Client: How does a binder grip a surface where positive charges, negative charges and oily side chains sit close together? My target is arsenate reductase from Chryseobacterium koreense: MITLLHNNSCSKSRCVFDYLEAEKIPYELVDFVNHPVSEQFLKSVLQKLNLPVEALIRKNEMLFQEQFAQKDISEEEWIKILIENPELMQRPILIKEEAAIIGRPFEKVVEFLKK

My starting nanobody is: QVQLQESGGGLVQPGGSLRLSCAASGRTSNIDAASWFRQAPGKEREFVATALWRRDYSFYADSVQGRFTVSRDNAKNTVYLQMNSLKPEDTAVYYCAILLDDPDKDNSLYWGQGTQVTVSS

Predicted structure:
Amino acid sequence: MITLLHNNSCSKSRCVFDYLEAEKIPYELVDFVNHPVSEQFLKSVLQKLNLPVEALIRKNEMLFQEQFAQKDISEEEWIKILIENPELMQRPILIKEEAAIIGRPFEKVVEFLKK
Amino acid sequence: QVQLQESGGGLVQPGGSLRLSCAASGRTSNIDAASWFRQAPGKEREFVATALWRRDYSFYADSVQGRFTVSRDNAKNTVYLQMNSLKPEDTAVYYCAILLDDPDKDNSLYWGQGTQVTVSS
Repeated sequence: MITLLHNNSCSKSRCVFDYLEAEKIPYELVDFVNHPVSEQFLKSVLQKLNLPVEALIRKNEMLFQEQFAQKDISEEEWIKILIENPELMQRPILIKEEAAIIGRPFEKVVEFLKK
Repeated sequence: QVQLQESGGGLVQPGGSLRLSCAASGRTSNIDAASWFRQAPGKEREFVATALWRRDYSFYADSVQGRFTVSRDNAKNTVYLQMNSLKPEDTAVYYCAILLDDPDKDNSLYWGQGTQVTVSS
């Protein structure tokens, strides 16, 4: 079962959504902007990504630059910040049982989901 | 920063064929995918086909699978839609869309102006 962390206002996220629909790949959609995920869930995603929390931070966002860029923030605190401020969270993310990827560039999505 | 020029639309009889072209110019060094969408009168815009730019892989909506073929010419920054066995329900404005590989932006999708395809006897 594939889980897609999705934001409908994001072009890359919509393209991955279209791909899953067109190829009839079963998936569960998680709209993390309108229905915040738990800390436990995001921690599990980071473990499956095998990436530091910094990889999920959208550093070009004005909120990041104004409020967070000059602070020394722990990973635990970043997890809370990303849940509370979903515009900062990198997307799309595709999640399998034991692995996950950030869905950029699109060719990584195709490779990740190969049969 | 990207300009898209579509061509190839027109009036065709059922069972006929058309080939749409969409040429991208401007800042085109980081194209990730090229897509076709369509919008019929009174309906929402719907996905038709996508070609990956850096890998020979394409995918299609069910309604056009086996009849339409998307392709691209990377040297010309052009994506094509070959439409065969056209049906009246294929009548729509067809839009080209180009997705750039920009990891930090939500809105990296660029649209053409659309080209009308009409399938009528």

Consultant: It has to complement each in turn. Every outcome here is a prediction drawn from modeled complexes, and the structures are likewise computed, not measured. Numbering runs sequentially along each chain, without an antibody scheme, and edits are always to the binder.

Client: Is Asp32→Arg/Tyr57→Leu/Leu100→Gln/Asp106→Asn an upgrade or a downgrade?

Consultant: A large predicted downgrade, with no reliable pose. Asp32 in CDR1 pairs with the target's Lys12, and Asp106 in CDR3 with its Arg58 and Arg91. Reversing one charge and erasing the other plausibly hurts, though four edits share the blame.

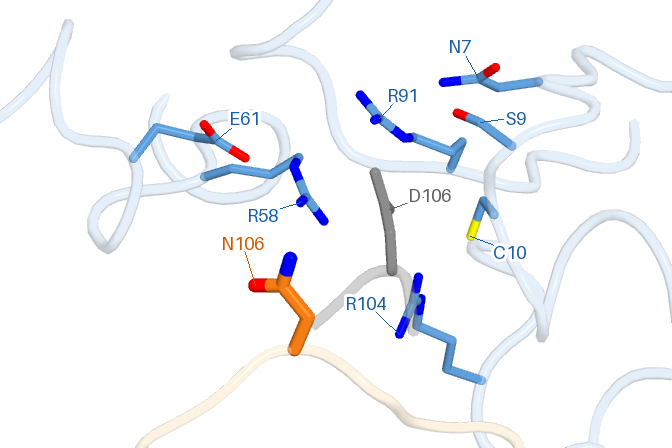
Asp106→Asn near the target's Arg58 and Arg91, with the old side chain gray, the new orange and target residues blue. The close-ups each come from a single predicted structure, whose polar contacts are dashed; the text counts only contacts that most of the models share.

Client: How does Leu99→Met/Leu109→Gln compare with the starting design?

Consultant: It outperforms it in predicted affinity and becomes the working design. In CDR3, Met99 keeps leucine's contacts with the target's Ser11 and Lys12 but loses Cys15, while Gln109 settles against Ser11, which leucine only grazed. A polar neighbor may suit that serine, but neither edit is isolated.

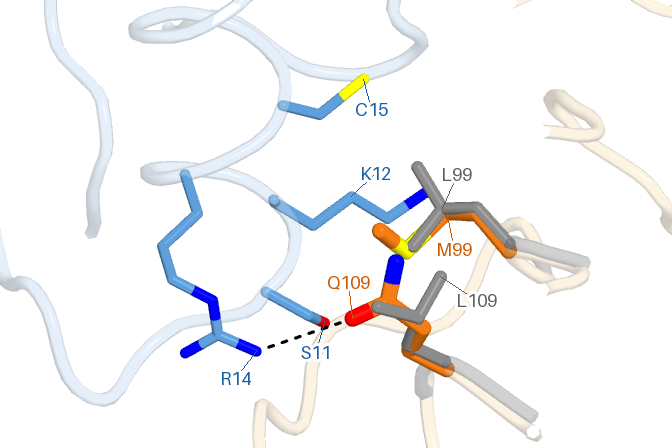
Leu99→Met/Leu109→Gln beside the target's Ser11, Lys12 and Cys15.

Client: Is binding lost with Arg54→Trp/Phe59→Glu/Met99→Lys/Asp102→Ser?

Consultant: Yes, predicted binding falls steeply, and placement becomes uncertain. Phe59 in CDR2 rests on the target's Tyr19, Ala22 and Phe106, an oily patch ill suited to glutamate. Lys99 would also bring positive charge toward the target's Lys12.

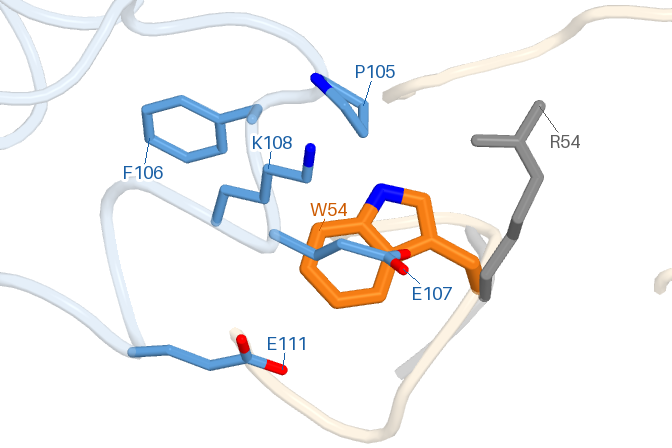
Arg54→Trp near the target's Pro105 and Glu107.

Client: Would Leu52→Phe/Arg54→Pro/Ser58→Arg/Pro103→Gly be a step up or down?

Consultant: A long step down in the predictions, without a credible pose. Leu52 lies against the target's Phe106 and Glu107, where a ring may not fit. Adding proline to CDR2 and removing it from CDR3 could also reshape both loops.

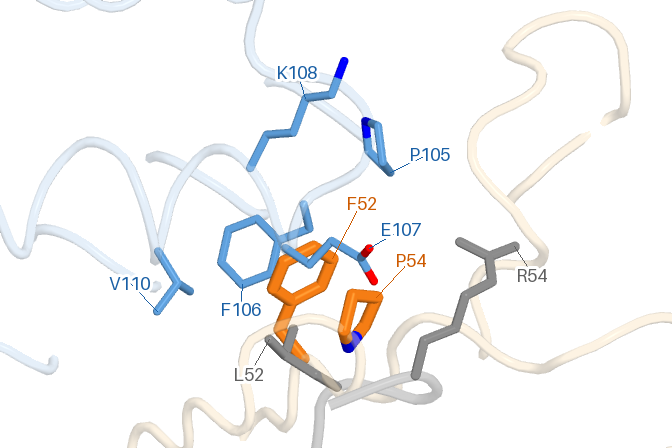
Leu52→Phe/Arg54→Pro near the target's Phe106 and Glu107.

Client: Where does Met99→Lys/Pro103→Tyr stand against the working design?

Consultant: Far short in predicted affinity, with no dependable complex. Lysine again replaces a neutral side chain beside the target's Lys12, suggesting repulsion. Replacing Pro103, which hydrogen-bonds to the target's Arg104 through the backbone, may contribute too.

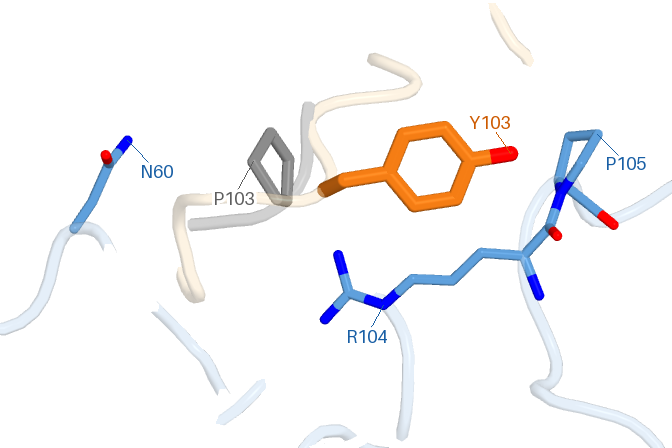
Pro103→Tyr near the target's Asn60 and Arg104.

Client: Does binding suffer with Tyr57→Phe/Met99→Leu/Pro103→Glu/Lys105→Asp?

Consultant: No, it is predicted to be preserved, and the working design stays. Phe57 gives up the hydrogen bond to the target's Glu23 but still covers its Tyr19 and Val110. Glu103 keeps the backbone bond to the target's Arg104, so proline is not essential there. The binder's Asp32 salt bridge and Asp102 backbone bond disappear, and the contacts don't show what compensates.

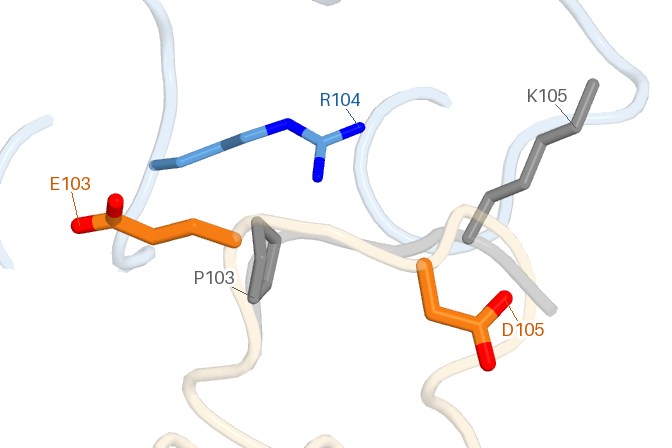
Lys105→Asp/Pro103→Glu near the target's Arg104.

Client: Is Leu52→Phe/Tyr57→Ile/Phe59→Tyr/Asp104→Glu a gain or a loss?

Consultant: A heavy predicted loss, leaving no trustworthy pose. Three edits reshape the CDR2 surface covering the target's Tyr19, Phe106 and Val110. That packing may be sensitive to shape, and Phe52 is shared with an earlier poor variant.

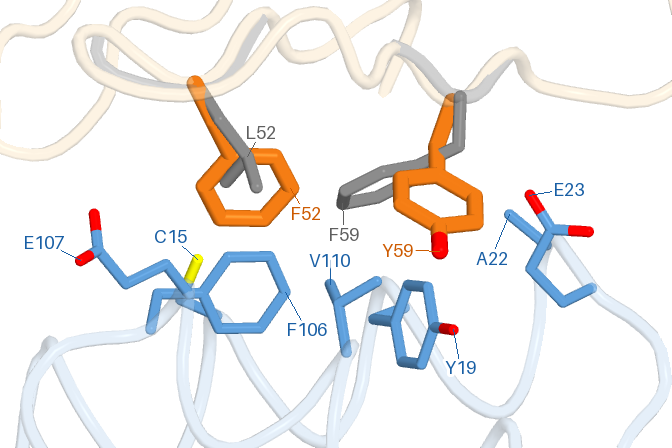
Phe59→Tyr/Leu52→Phe near the target's Tyr19, Ala22 and Phe106.

Client: How does Ser58→Asp/Asp101→Lys/Lys105→Arg/Gln109→Gly measure up?

Consultant: It falls far short in the model, which cannot place it reliably. Asp58 would approach the target's Glu23, and Lys101 its Lys12, both like-charge pairings. Glycine also removes the side chain resting on the target's Ser11. Any of these could matter.

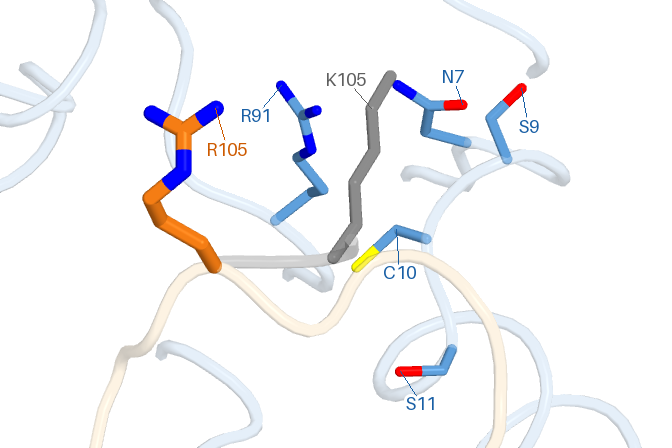
Lys105→Arg near the target's Cys10, Ser11 and Arg91.

Client: Is binding lost with Asp32→Ser/Asp102→Tyr?

Consultant: Yes, predicted binding drops sharply, and no clear pose emerges. Besides pairing with the target's Lys12, Asp32 touches its Pro105 and hydrogen-bonds to its Phe106 backbone. Short, neutral serine probably cannot do all that, though Tyr102 also removes an acid near the target's Arg104.

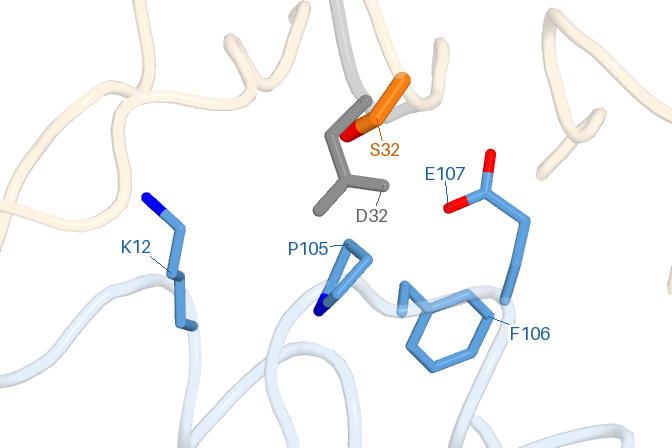
Asp32→Ser near the target's Lys12, Pro105 and Phe106.

Client: Is Ala33→Val/Arg54→Ser/Asp104→Asn/Asn107→Asp an upgrade or a downgrade?

Consultant: A large predicted upgrade, and the new working design. Asn107 had no steady contact, whereas Asp107 forms salt bridges with the target's Arg58, Arg91 and Arg104, touches its Cys10 and bonds to Ser11 through the backbone. The enzyme handles an anion, so a carboxylate plausibly suits this arginine cluster.

Val33 newly reaches the target's Phe106, Ser54 hydrogen-bonds to its Glu107, and Asn104 makes a backbone bond with its Asn60. Binder positions 102 and 103 lose their backbone bonds. The credit belongs to the set.

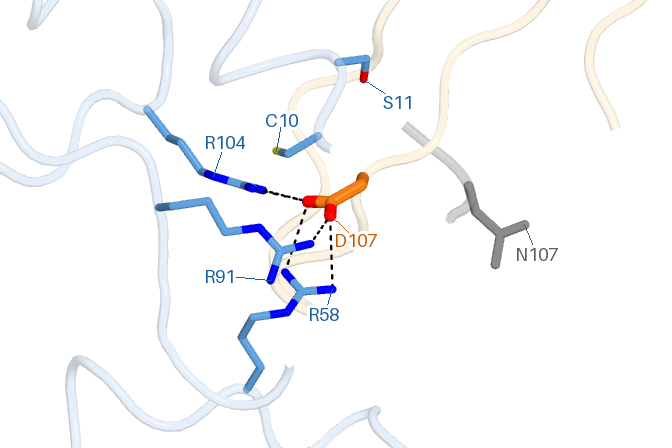
Asn107→Asp among the target's Arg58, Arg91 and Arg104.

Client: How does Asp32→Ser/Ser54→Ala/Phe59→Gly/Asp101→Gln compare with that design?

Consultant: It trails badly in predicted affinity, without a settled pose. The edits remove the charge facing the target's Lys12, the hydroxyl bonded to its Glu107 and the ring covering its Tyr19 and Phe106. The losses may well add up.

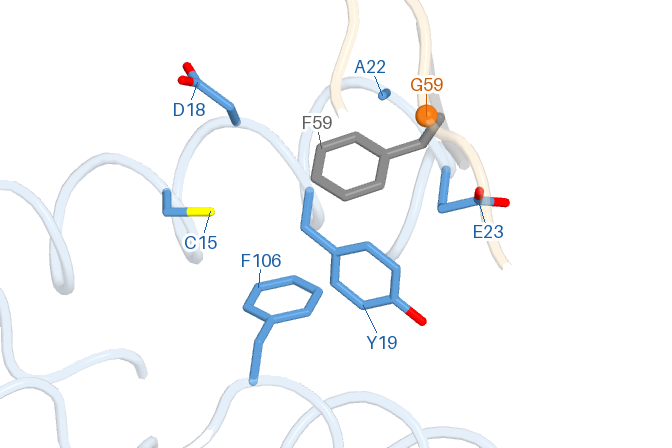
Phe59→Gly near the target's Tyr19, Ala22 and Phe106.

Client: Does Phe59→Lys/Asp101→Ser cost binding?

Consultant: Yes, a great deal in the prediction, and the pose is unresolved. Lysine might seem suited to the target's nearby Asp18 and Glu23, but it likely replaces the ring's flat packing poorly. Ser101 also shortens a side chain touching the target's Pro105.

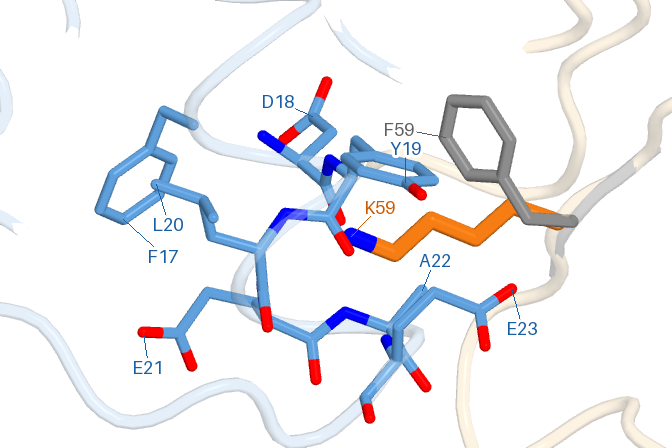
Phe59→Lys near the target's Asp18, Tyr19 and Glu23.

Client: Is Val33→Phe/Asp101→Glu a step up or down?

Consultant: A predicted step down, despite new contacts. Phe33 adds the target's Cys15, Glu101 pairs with its Lys12, and the binder's Asp106 pairs with its Arg91. However, Met99 loses the contact it has regained with Cys15, and Asp107 loses its bonds to the target's Ser11 and Arg58. The extra bulk may displace CDR3.

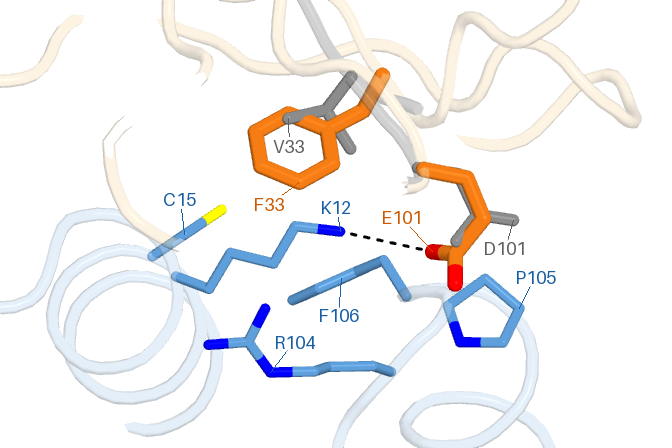
Asp101→Glu/Val33→Phe near the target's Lys12, Cys15 and Phe106.

Client: Where does Asp32→Phe/Lys105→Met stand?

Consultant: Far below the working design in predicted affinity, with no convincing pose. Phenylalanine can supply neither Asp32's salt bridge nor its hydrogen bond. Lys105 touches the target's Gln90 and bonds to its Arg58 through the backbone, which methionine could in principle retain, so I suspect position 32 more.

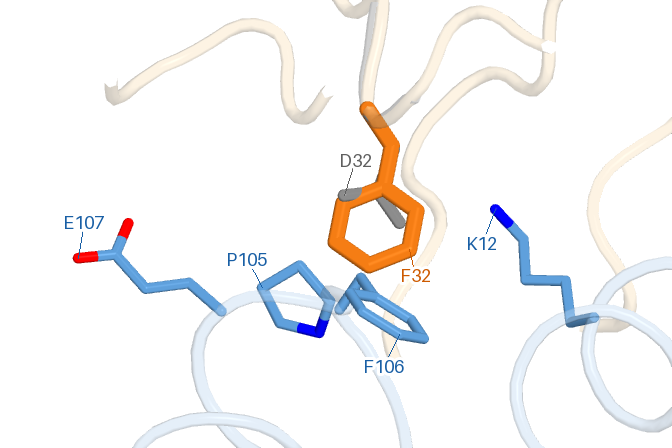
Asp32→Phe near the target's Lys12 and Phe106.

Client: Is binding lost with Asp107→Ile/Ser108→Val?

Consultant: Yes, predicted binding declines. Ile107 makes no lasting contact, giving up salt bridges to all three target arginines, and Val108 merely brushes the target's Lys12. This supports a role for the carboxylate, although two edits are involved.

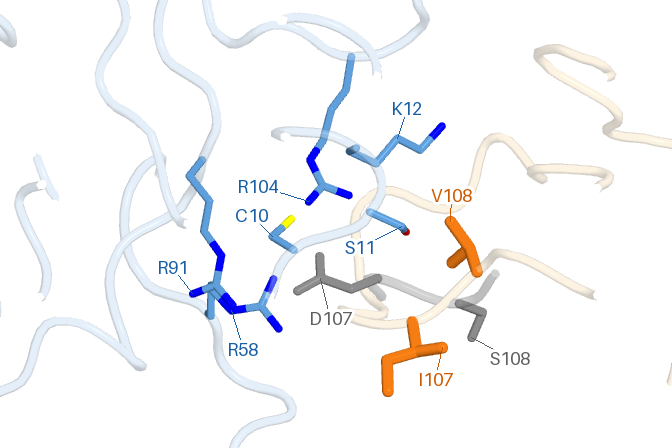
Asp107→Ile/Ser108→Val near the target's Ser11, Arg58, Arg91 and Arg104.

Client: Is Asp32→Leu/Asp106→Ser an upgrade or a downgrade?

Consultant: A large predicted downgrade, with the placement in doubt. Leucine is close to aspartate in size but cannot pair with the target's Lys12. Asp106 now bonds to the target's Arg104 through the backbone, and serine also removes negative charge from this basic region.

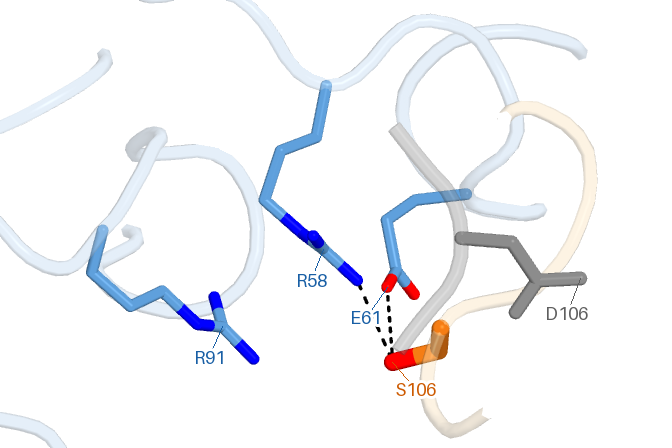
Asp106→Ser near the target's Arg58, Glu61 and Arg91.

Client: How does Arg55→Gln/Tyr57→His compare?

Consultant: It matches the working design closely in predicted affinity and doesn't replace it. Gln55 loses a salt bridge to the target's Glu111 but also avoids repulsion from its Lys114, which may even out. His57 keeps only the contact with the target's Val110, so the bond to Glu23 again looks dispensable.

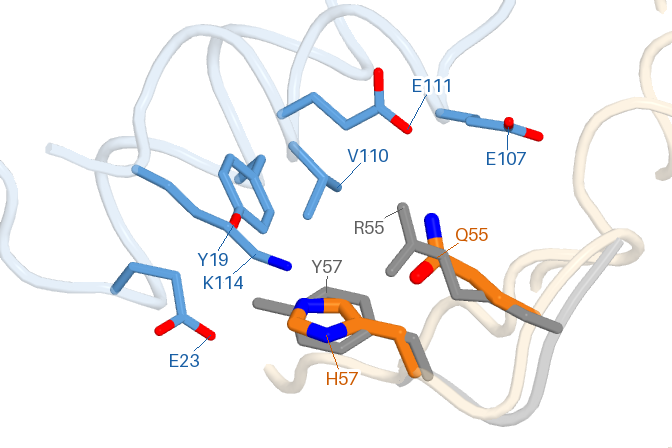
Tyr57→His/Arg55→Gln near the target's Glu23, Val110, Glu111 and Lys114.

Client: Does binding suffer with Val33→Leu/Arg55→Glu?

Consultant: Yes, severely in the model, and the binder shifts. Leu33 leaves the target's Phe106 for its Ser11 and Cys15. Glu55 abandons the target's Glu111, perhaps repelled, and bonds to the backbone of its Phe106 and Glu107. The binder's Asp32 loses its hold on the target's Pro105 and Phe106. Either edit could drive the move.

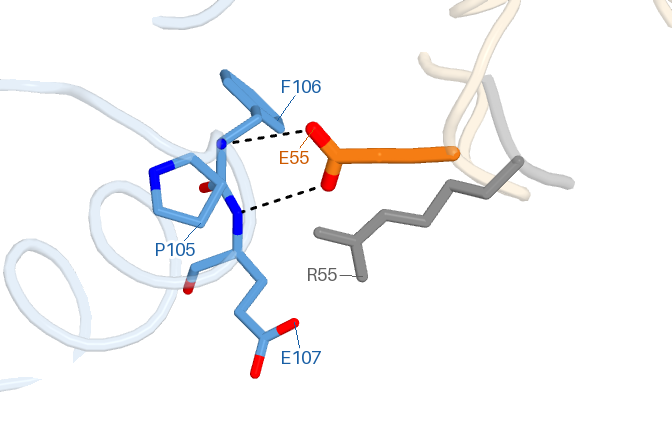
Arg55→Glu near the target's Pro105, Phe106 and Glu107.

Client: Is Leu100→Phe/Gln109→Asn a gain or a loss?

Consultant: Neither; it is a predicted sideways move, so the working design stays. Phe100 keeps the backbone bond to the target's Lys12, which needs no particular side chain. The shorter Asn109 no longer reaches the target's Ser11, and Asp107 loses the target's Cys10, Ser11 and Arg91. The contacts don't explain why this costs so little.

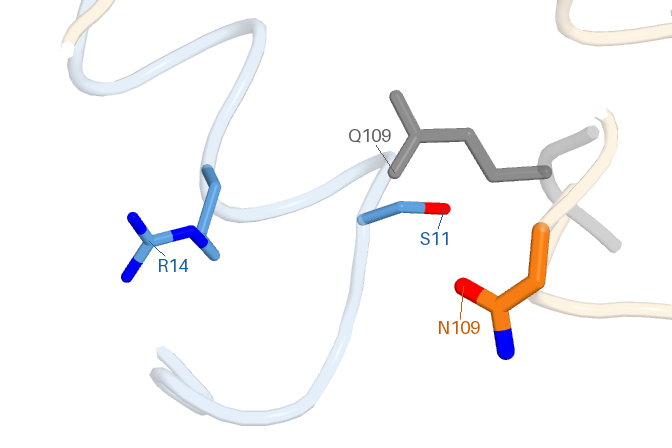
Gln109→Asn near the target's Ser11 and Arg14.

Client: Which design is best overall?

Consultant: The one carrying Ala33→Val/Arg54→Ser/Leu99→Met/Asp104→Asn/Asn107→Asp/Leu109→Gln. It is predicted to bind far better than the start, with a confidently modeled interface. Its sequence is: QVQLQESGGGLVQPGGSLRLSCAASGRTSNIDVASWFRQAPGKEREFVATALWSRDYSFYADSVQGRFTVSRDNAKNTVYLQMNSLKPEDTAVYYCAIMLDDPNKDDSQYWGQGTQVTVSS

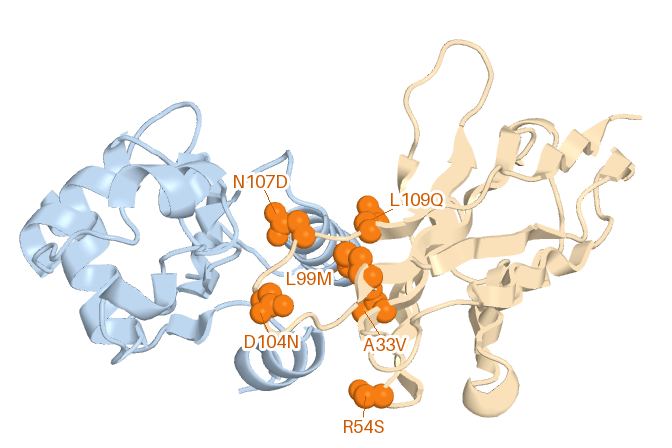
The final complex, with the target pale blue, the binder pale orange and side chains differing from the start as orange spheres.

Client: So what does this target want from a binder?

Consultant: The predictions favor two acidic anchors beside a well-fitted nonpolar surface. Asp107 meets the target's arginine cluster, while Asp32 meets its Lys12 and Phe106 backbone. Every variant replacing Asp32 or Phe59 fares far worse, though always alongside other edits.

Around the target's Tyr19 and Phe106, they favor Phe59, Leu52 and a compact Val33. Near its Ser11 and Lys12, they favor neutral Met99 with Gln109, and the best design offers Ser54's hydroxyl to its Glu107. Binder positions 57, 100 and 103 tolerate some substitutions.

They argue against lysine near the target's Lys12, extra bulk at binder positions 33 and 52, charge at 59 and possibly an acid at 55. A new contact may not be worth having if it pulls the anchors out of place.